# Reading side-chain swaps in a minibinder against ThiS

The site on the bacterial sulfur carrier protein ThiS posed a mixed chemical problem: nonpolar strand residues lay among charged side chains and exposed backbone. Covering such a surface displaces water, which helps over nonpolar groups but costs energy wherever a polar group loses its partner.

Target sequence: MTVNGDPRDVPADCTVATVVAEAGVAPDERGVAVAVDGDVVPRSRWAATPLNPEARVEVLRATAGG

Starting binder: SMTERRIEELEKEGRELADALFEELEKNGVPAEGAPLKGVDDFNEAAALIEEATGGADEDPDLSQEAKAKLMELARKFFKIIAELRRLQ

The two are predicted to dock like this:
């Protein structure tokens, strides 16, 4: 699995929500897009979208968390 | 400078993508309010609106899969523009 081009190990039960939290995205942060293999996954689906070891994940943020 | 020119090009592309996305929403009967995009702060506001709009479109049973796919692709391109703008600043 890659996140923004960086290799990552995939834990058991990894979802898009897992990756977003590890990237430092605050729970109330707006203007965040996530794409898995080029397909945008809306925020409402983050917790229910599993990630496999071959997934290419892009976490795209409008702000730097500040 | 080359960096200032690149930023101006990205802002122009970002405005065009946002306009196309909001136009697509209106065409499909989804209320959307576009805002003038001037500088990074306006892009942050647009990003929040676009994220909300794509979530709403994803859940809308009346939108065709083709319309949903077009909206999602426009959103992806827009967010890639913002990510690059942040990298240059």
């Amino acid at each position: 699995m890659t996140v923004n081009g960086d290799p990552r190990d995939v834990p058991a039960d990894c979802t898009v929500a897992t990756v977003v939290a590890e990237a430092g995205v605050a729970p109330d942060e707006r203007g965040v897009a996530v794409a898995v293999d080029g397909d945008v996954v809306p925020r409402s689906r983050w917790a229910a979208t599993p990630l496999n070891p071959e997934a290419r994940v892009e976490v795209l943020r409008a702000t730097a968390g500040g | 400078s080359m960096t200032e020119r690149r930023i101006e090009e990205l802002e122009k592309e970002g405005r065009e993508l946002a306009d196309a996305l909001f136009e697509e929403l209106e065409k499909n009967g989804v209320p959307a309010e576009g805002a003038p995009l001037k500088g990074v702060d306006d892009f942050n506001e647009a990003a929040a609106l676009i994220e909300e709009a794509t979530g709403g479109a994803d859940e809308d049973p009346d939108l065709s899969q083709e319309a949903k796919a077009k909206l999602m692709e426009l959103a992806r391109k827009f967010f890639k523009i913002i990510a690059e703008l942040r990298r240059l600043q």

Every structure and binding outcome here came from computation, with no experimental measurement. Each design was made from the baseline, meaning the best design up to that point. Target residues are labelled as such; all others are the binder's.

## A48Q+R76D

The binder carrying A48Q+R76D far outperformed the starting baseline in predicted binding. On helix 3, R76 had rested against target G38 and V40, whereas D76 hydrogen-bonded to the backbone of target V40, despite the nearby negative charge of target D39. On helix 2, A48 had packed against target R30, which Q48 only grazed.

The pose also shifted, bringing A47 onto target V32 and L60 and giving N44 a hydrogen bond to target T63. The new seating may have mattered more than either side chain. Both swaps were kept.

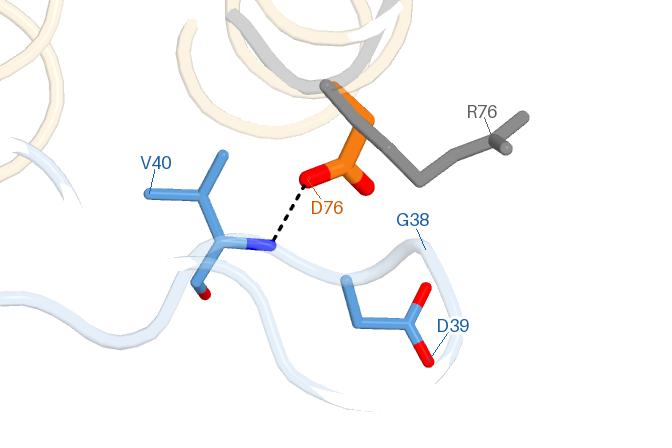
R76D near target G38, D39 and V40, with the old binder laid onto the new pose (old side chain gray, new orange, target blue). Here and below, any dashes link polar atoms that lie close in one sampled model; some don't hold up in repeat predictions, and the text doesn't count them.

## G14A+N44E

Bearing G14A+N44E, the binder was predicted to bind far less strongly. Loop residue N44 had hydrogen-bonded to target T63; the longer glutamate merely leaned on target A62. That loss was a plausible cause, although G14A, away from the interface in helix 1, could have affected the fold.

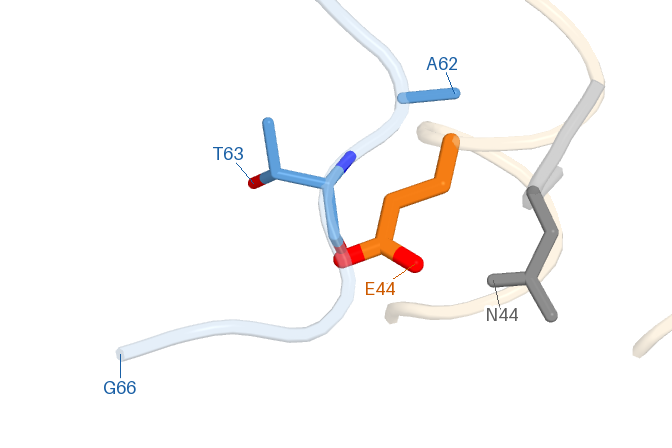
N44E beside target A62, T63 and G66.

## A47L+E59T+A75L

Modelled binding after A47L+E59T+A75L dropped sharply, and no reliable pose emerged. On helix 2, A47 had fitted against target V32, L60 and R61, and E59 against target S44. A75 on helix 3 had brushed target V40. Leucine may have been too bulky for either alanine's space, but the swaps were not separated.

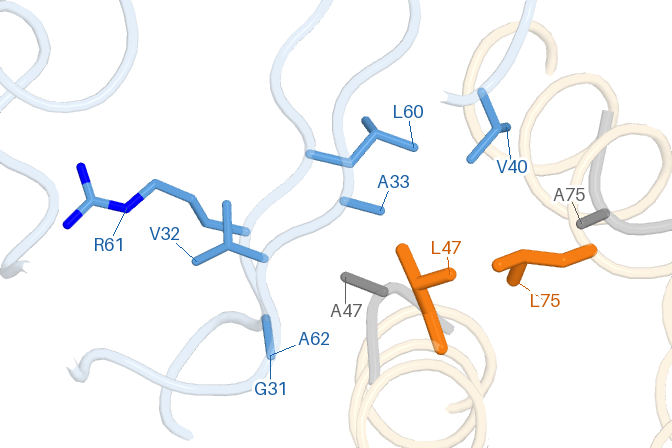
A47L and A75L with target V32, V40, L60 and R61.

## A47P+K80R

Carrying A47P+K80R, the binder was expected to attach more firmly, and it became the baseline. Proline kept alanine's contacts and added target A62, suggesting that its compact ring suited this spot early in helix 2. On helix 3, K80 had simply touched target G38, while R80 hydrogen-bonded to that backbone and formed a salt bridge with target D39. N44 also gained a backbone-to-backbone hydrogen bond with target T63.

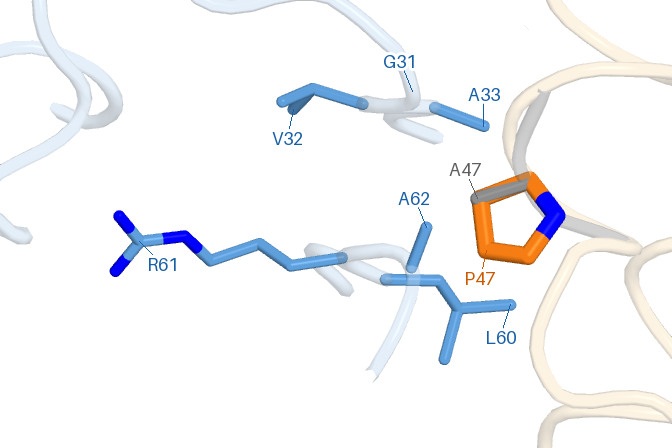
A47P among target V32, L60, R61 and A62.

## P47D+A83L

The P47D+A83L design fell far short of the baseline in predicted binding and could not be placed with confidence. Aspartate put a charge where proline had met a largely nonpolar patch, probably a costly place to shed water. On helix 3, leucine may also have crowded target L60, which A83 had already reached.

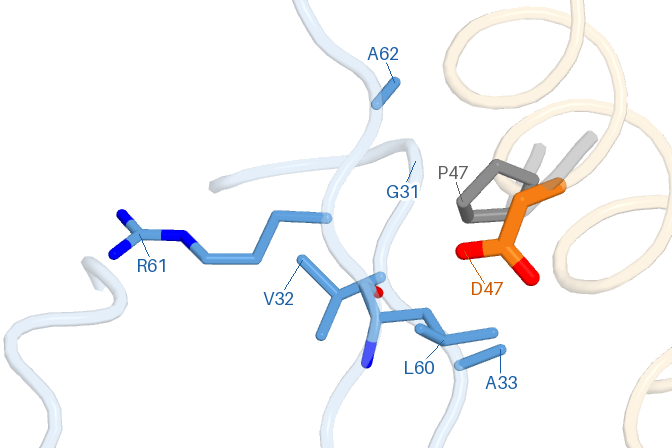
P47D laid onto the earlier pose, near target V32, L60, R61 and A62.

## A83R+R86D

With A83R+R86D, computed binding was much weaker. Position 83 left target L60 for target E58. Further along helix 3, R86 had hydrogen-bonded to the backbone of target R61, but the short aspartate found no lasting partner. N44 lost its hold on target T63 too, and a new salt bridge from E52 to target R30 evidently did not compensate.

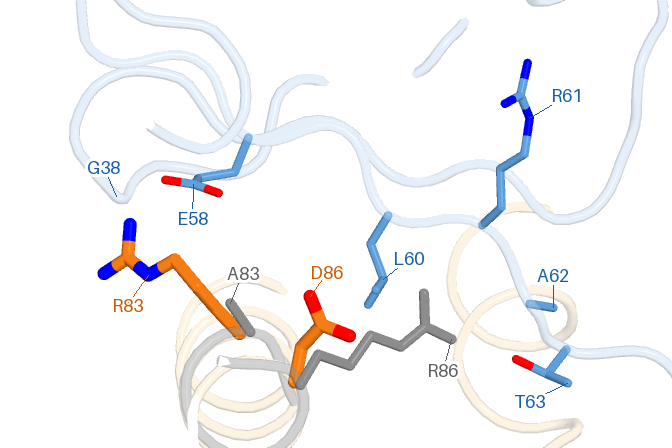
A83R and R86D with target E58, L60, R61 and T63.

## N44D+Q48A

Per the model, N44D+Q48A moved binding neither up nor down appreciably, so the baseline stayed. D44 preserved asparagine's hydrogen bonds with target T63, and A48 skimmed target G31 as glutamine had. Compared with the earlier glutamate, this suggested that length mattered more than charge at position 44.

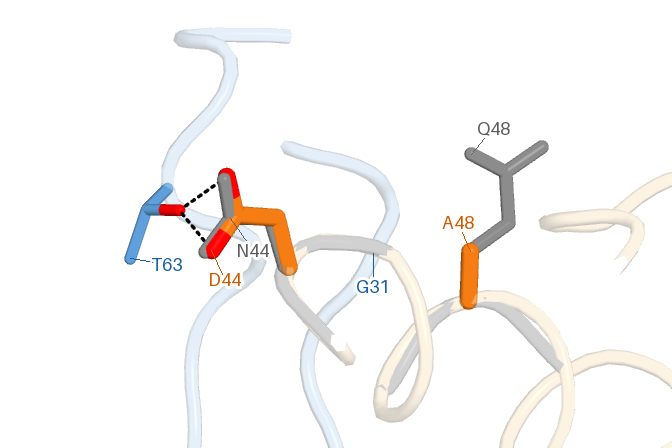
N44D and Q48A with target G31 and T63.

## E59N+A83P

With E59N+A83P, the binder was predicted to hold less firmly. Position 59 still grazed target S44, and position 83 still met target L60. However, E51 lost its hydrogen bond to the backbone of target V32, and R87 its salt bridge to target E58. Proline lacks a backbone NH and may have distorted helix 3.

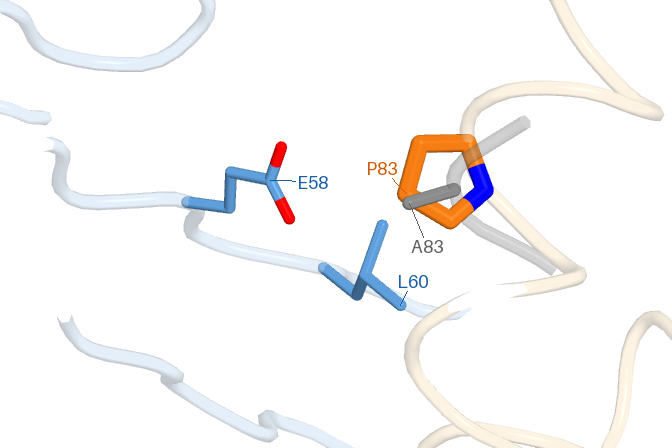
A83P beside target E58 and L60.

## M72H+R80Y

The binder with M72H+R80Y greatly underperformed the baseline in modelled binding, leaving its pose uncertain. M72 on helix 3 had lain against target P42, and histidine was a more polar, less flexible replacement. Tyrosine could not reproduce the salt bridge from R80 to target D39. Either swap could have been responsible.

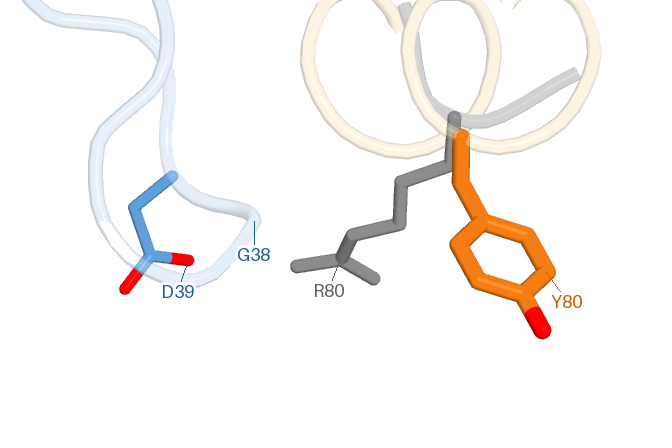
R80Y laid onto the earlier pose, beside target G38 and D39.

## Q48A+D76R+R80K

Bearing Q48A+D76R+R80K, the binder had about the same predicted strength, and the baseline was retained. A48 still grazed target G31, R76 lost aspartate's hydrogen bond to target V40, and K80 made no steady contact.

These reversions left the starting sequence plus A47P alone. That pointed to proline as a major contributor, and to the polar contacts at 76 and 80 as dispensable in its presence.

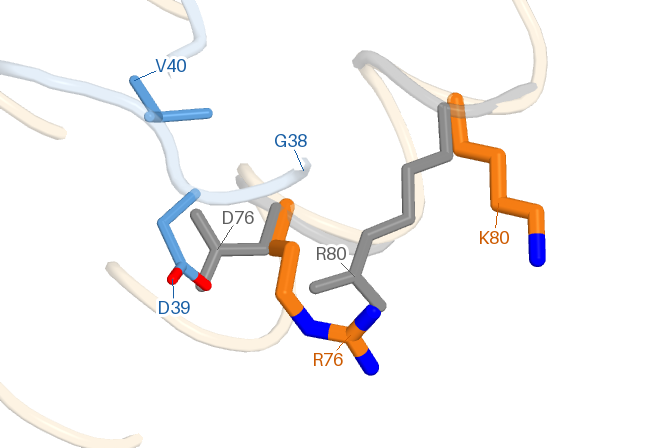
D76R and R80K near target G38, D39 and V40.

## I50G+T54A+D76Q

Computed binding after I50G+T54A+D76Q moved steeply downward. On helix 2, I50 had covered target A33 and V40, and T54 had covered target V40 and P42. Glycine lost contact and alanine scarcely reached, while Q76 traded the backbone hydrogen bond for packing against target V40. Lost nonpolar coverage was a likely cause, perhaps with glycine loosening the helix.

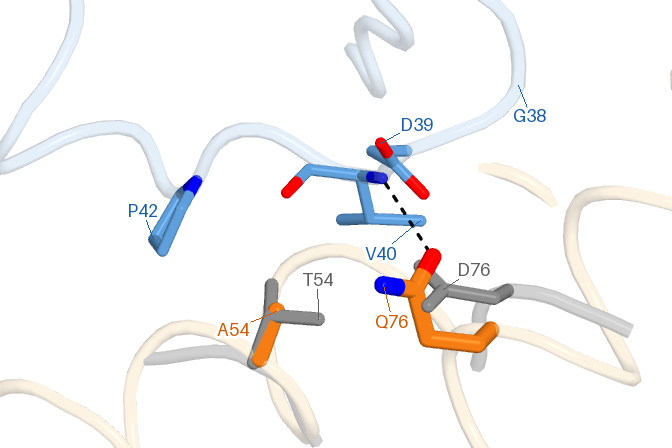
D76Q and T54A with target G38, D39, V40 and P42.

## E45M+T54V+I81V

Carrying E45M+T54V+I81V, the binder was expected to attach more firmly, and all three swaps entered the baseline. M45 on helix 2 settled against target A62, which glutamate had hardly touched. V54 kept threonine's contacts with target V40 and P42 while replacing a hydroxyl with a methyl. Position 81 on helix 3 stayed out of contact.

A better nonpolar match plausibly explained the gain, which came even though R80 lost its salt bridge.

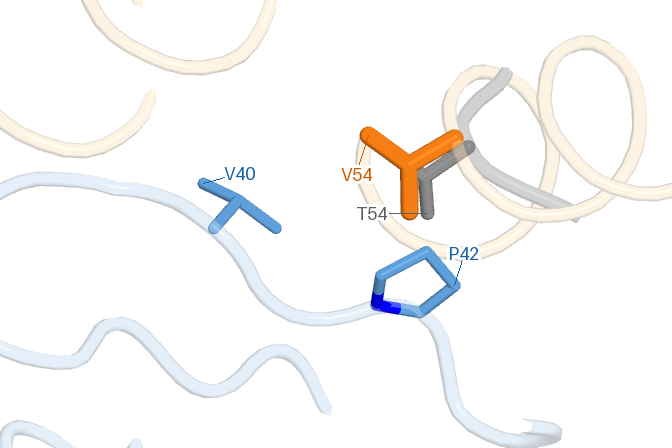
T54V against target V40 and P42.

## F22K+G34A

The F22K+G34A design roughly matched the baseline in predicted binding and was not kept. Neither position 22 in helix 1 nor position 34 in a loop had steady target contact, before or after. R80 regained its salt bridge to target D39 without evident benefit.

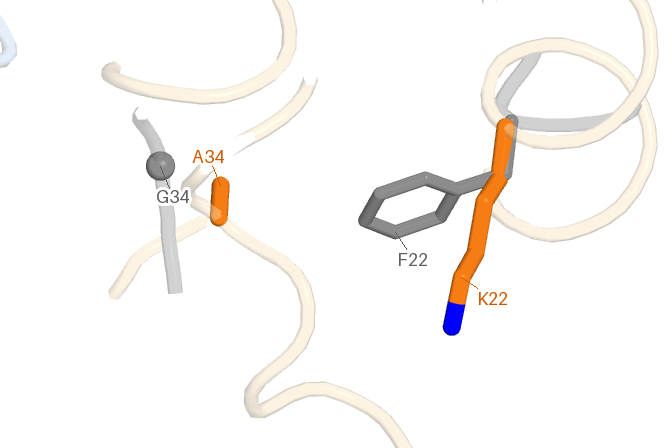
F22K and G34A, with no target residue close enough to draw.

## E4L+Q48A

With E4L+Q48A, the binder was modelled as binding far less strongly, with no dependable pose. E4 in helix 1 had made no steady target contact. Q48 had rested on target G31, but alanine there had been tolerated twice in an earlier baseline. The contacts did not explain so large a drop.

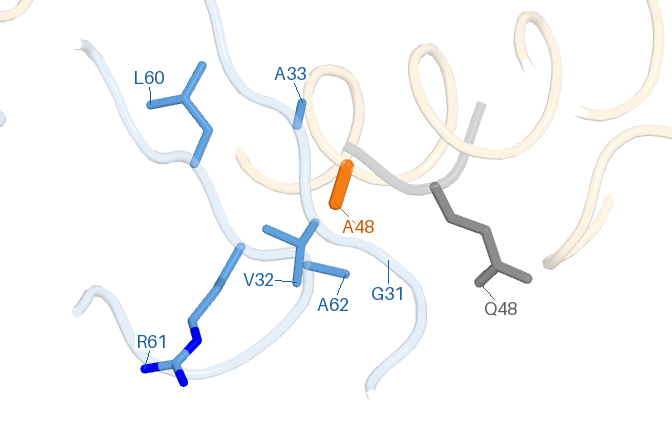
Q48A near target G31, V32 and A33.

## I50Q+E51K+E59D

Predicted binding after I50Q+E51K+E59D fell a long way, and the model found no convincing placement. E51 on helix 2 had formed salt bridges with target R30 and R43 and hydrogen bonds to the backbone of target G31 and V32. Lysine probably turned attraction into repulsion, while Q50 brought a polar amide to a nonpolar patch. E59 had only brushed target S44, making its swap a less likely cause.

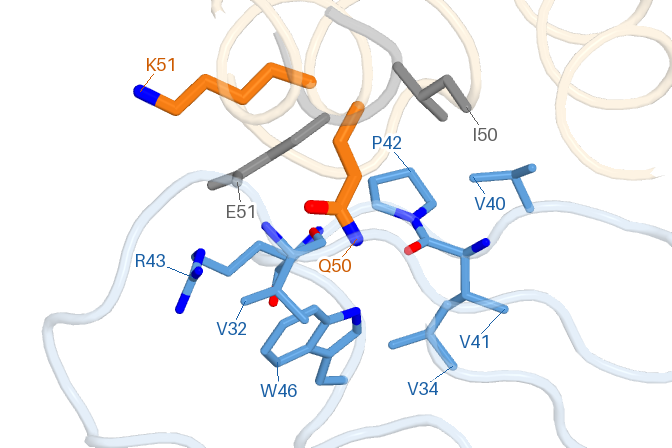
I50Q and E51K laid onto the earlier pose, near target V32, V40 and R43.

## Q48A+G56V+D76R

Carrying Q48A+G56V+D76R, the binder was expected to hold much less firmly. A48 only skimmed target R30 and G31, and R76 packed against target G38 and V40 without aspartate's hydrogen bond. The pose shifted, separating M45 from target A62 and P47 from target L60, and breaking the backbone bond between N44 and target T63.

Since Q48A and D76R had been tolerated together earlier, G56V was a suspect. It made no steady target contact but might have disturbed packing around helix 2.

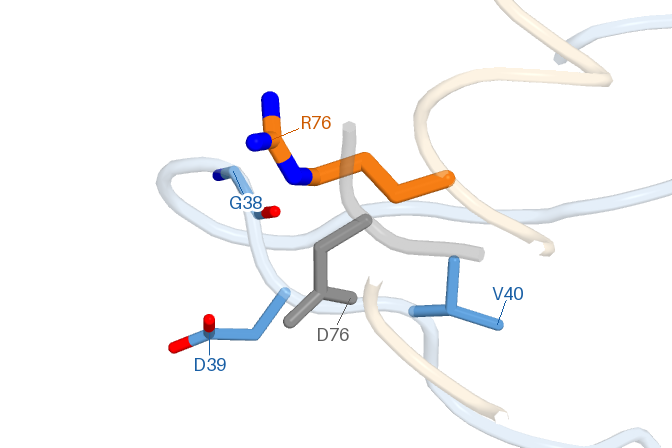
D76R beside target G38, D39 and V40.

## The final design: E45M+A47P+A48Q+T54V+R76D+K80R+I81V

The best design overall was the baseline reached with E45M+T54V+I81V. Its predicted binding was far better than the starting binder's, and its interface was modelled with confidence.

Final binder: SMTERRIEELEKEGRELADALFEELEKNGVPAEGAPLKGVDDFNMAPQLIEEAVGGADEDPDLSQEAKAKLMELADKFFRVIAELRRLQ

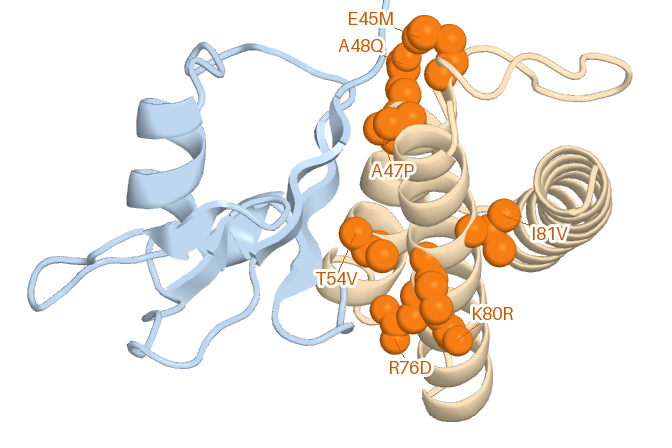
The final complex, with the target pale blue, the binder pale orange and side chains changed from the start as orange spheres.

## What ThiS wanted from a binder

The predictions favored a closely fitted nonpolar centre. It included compact P47 against target L60, R61 and A62, aliphatic I50 and V54 around target V40, and M45 on target A62. Small A83 met target L60, as did I82 and the aromatic F79, which also spanned target A33 to A35. Those last two binder positions were never varied.

Around that centre, the favored designs had acidic E51 facing target R30 and R43, and the unvaried D58 facing target R45. Asparagine or aspartate at 44 bonded to target T63, and the long R86 side chain reached the backbone of target R61. Positions 48, 76 and 80 accepted their original residues in at least one background containing P47.

Although most evidence came from combined swaps, the predictions argued against bulk or charge at 47, large residues or proline at 83, shrinking 50 and 54, making 50 polar, and reversing the charge at 51 or 86.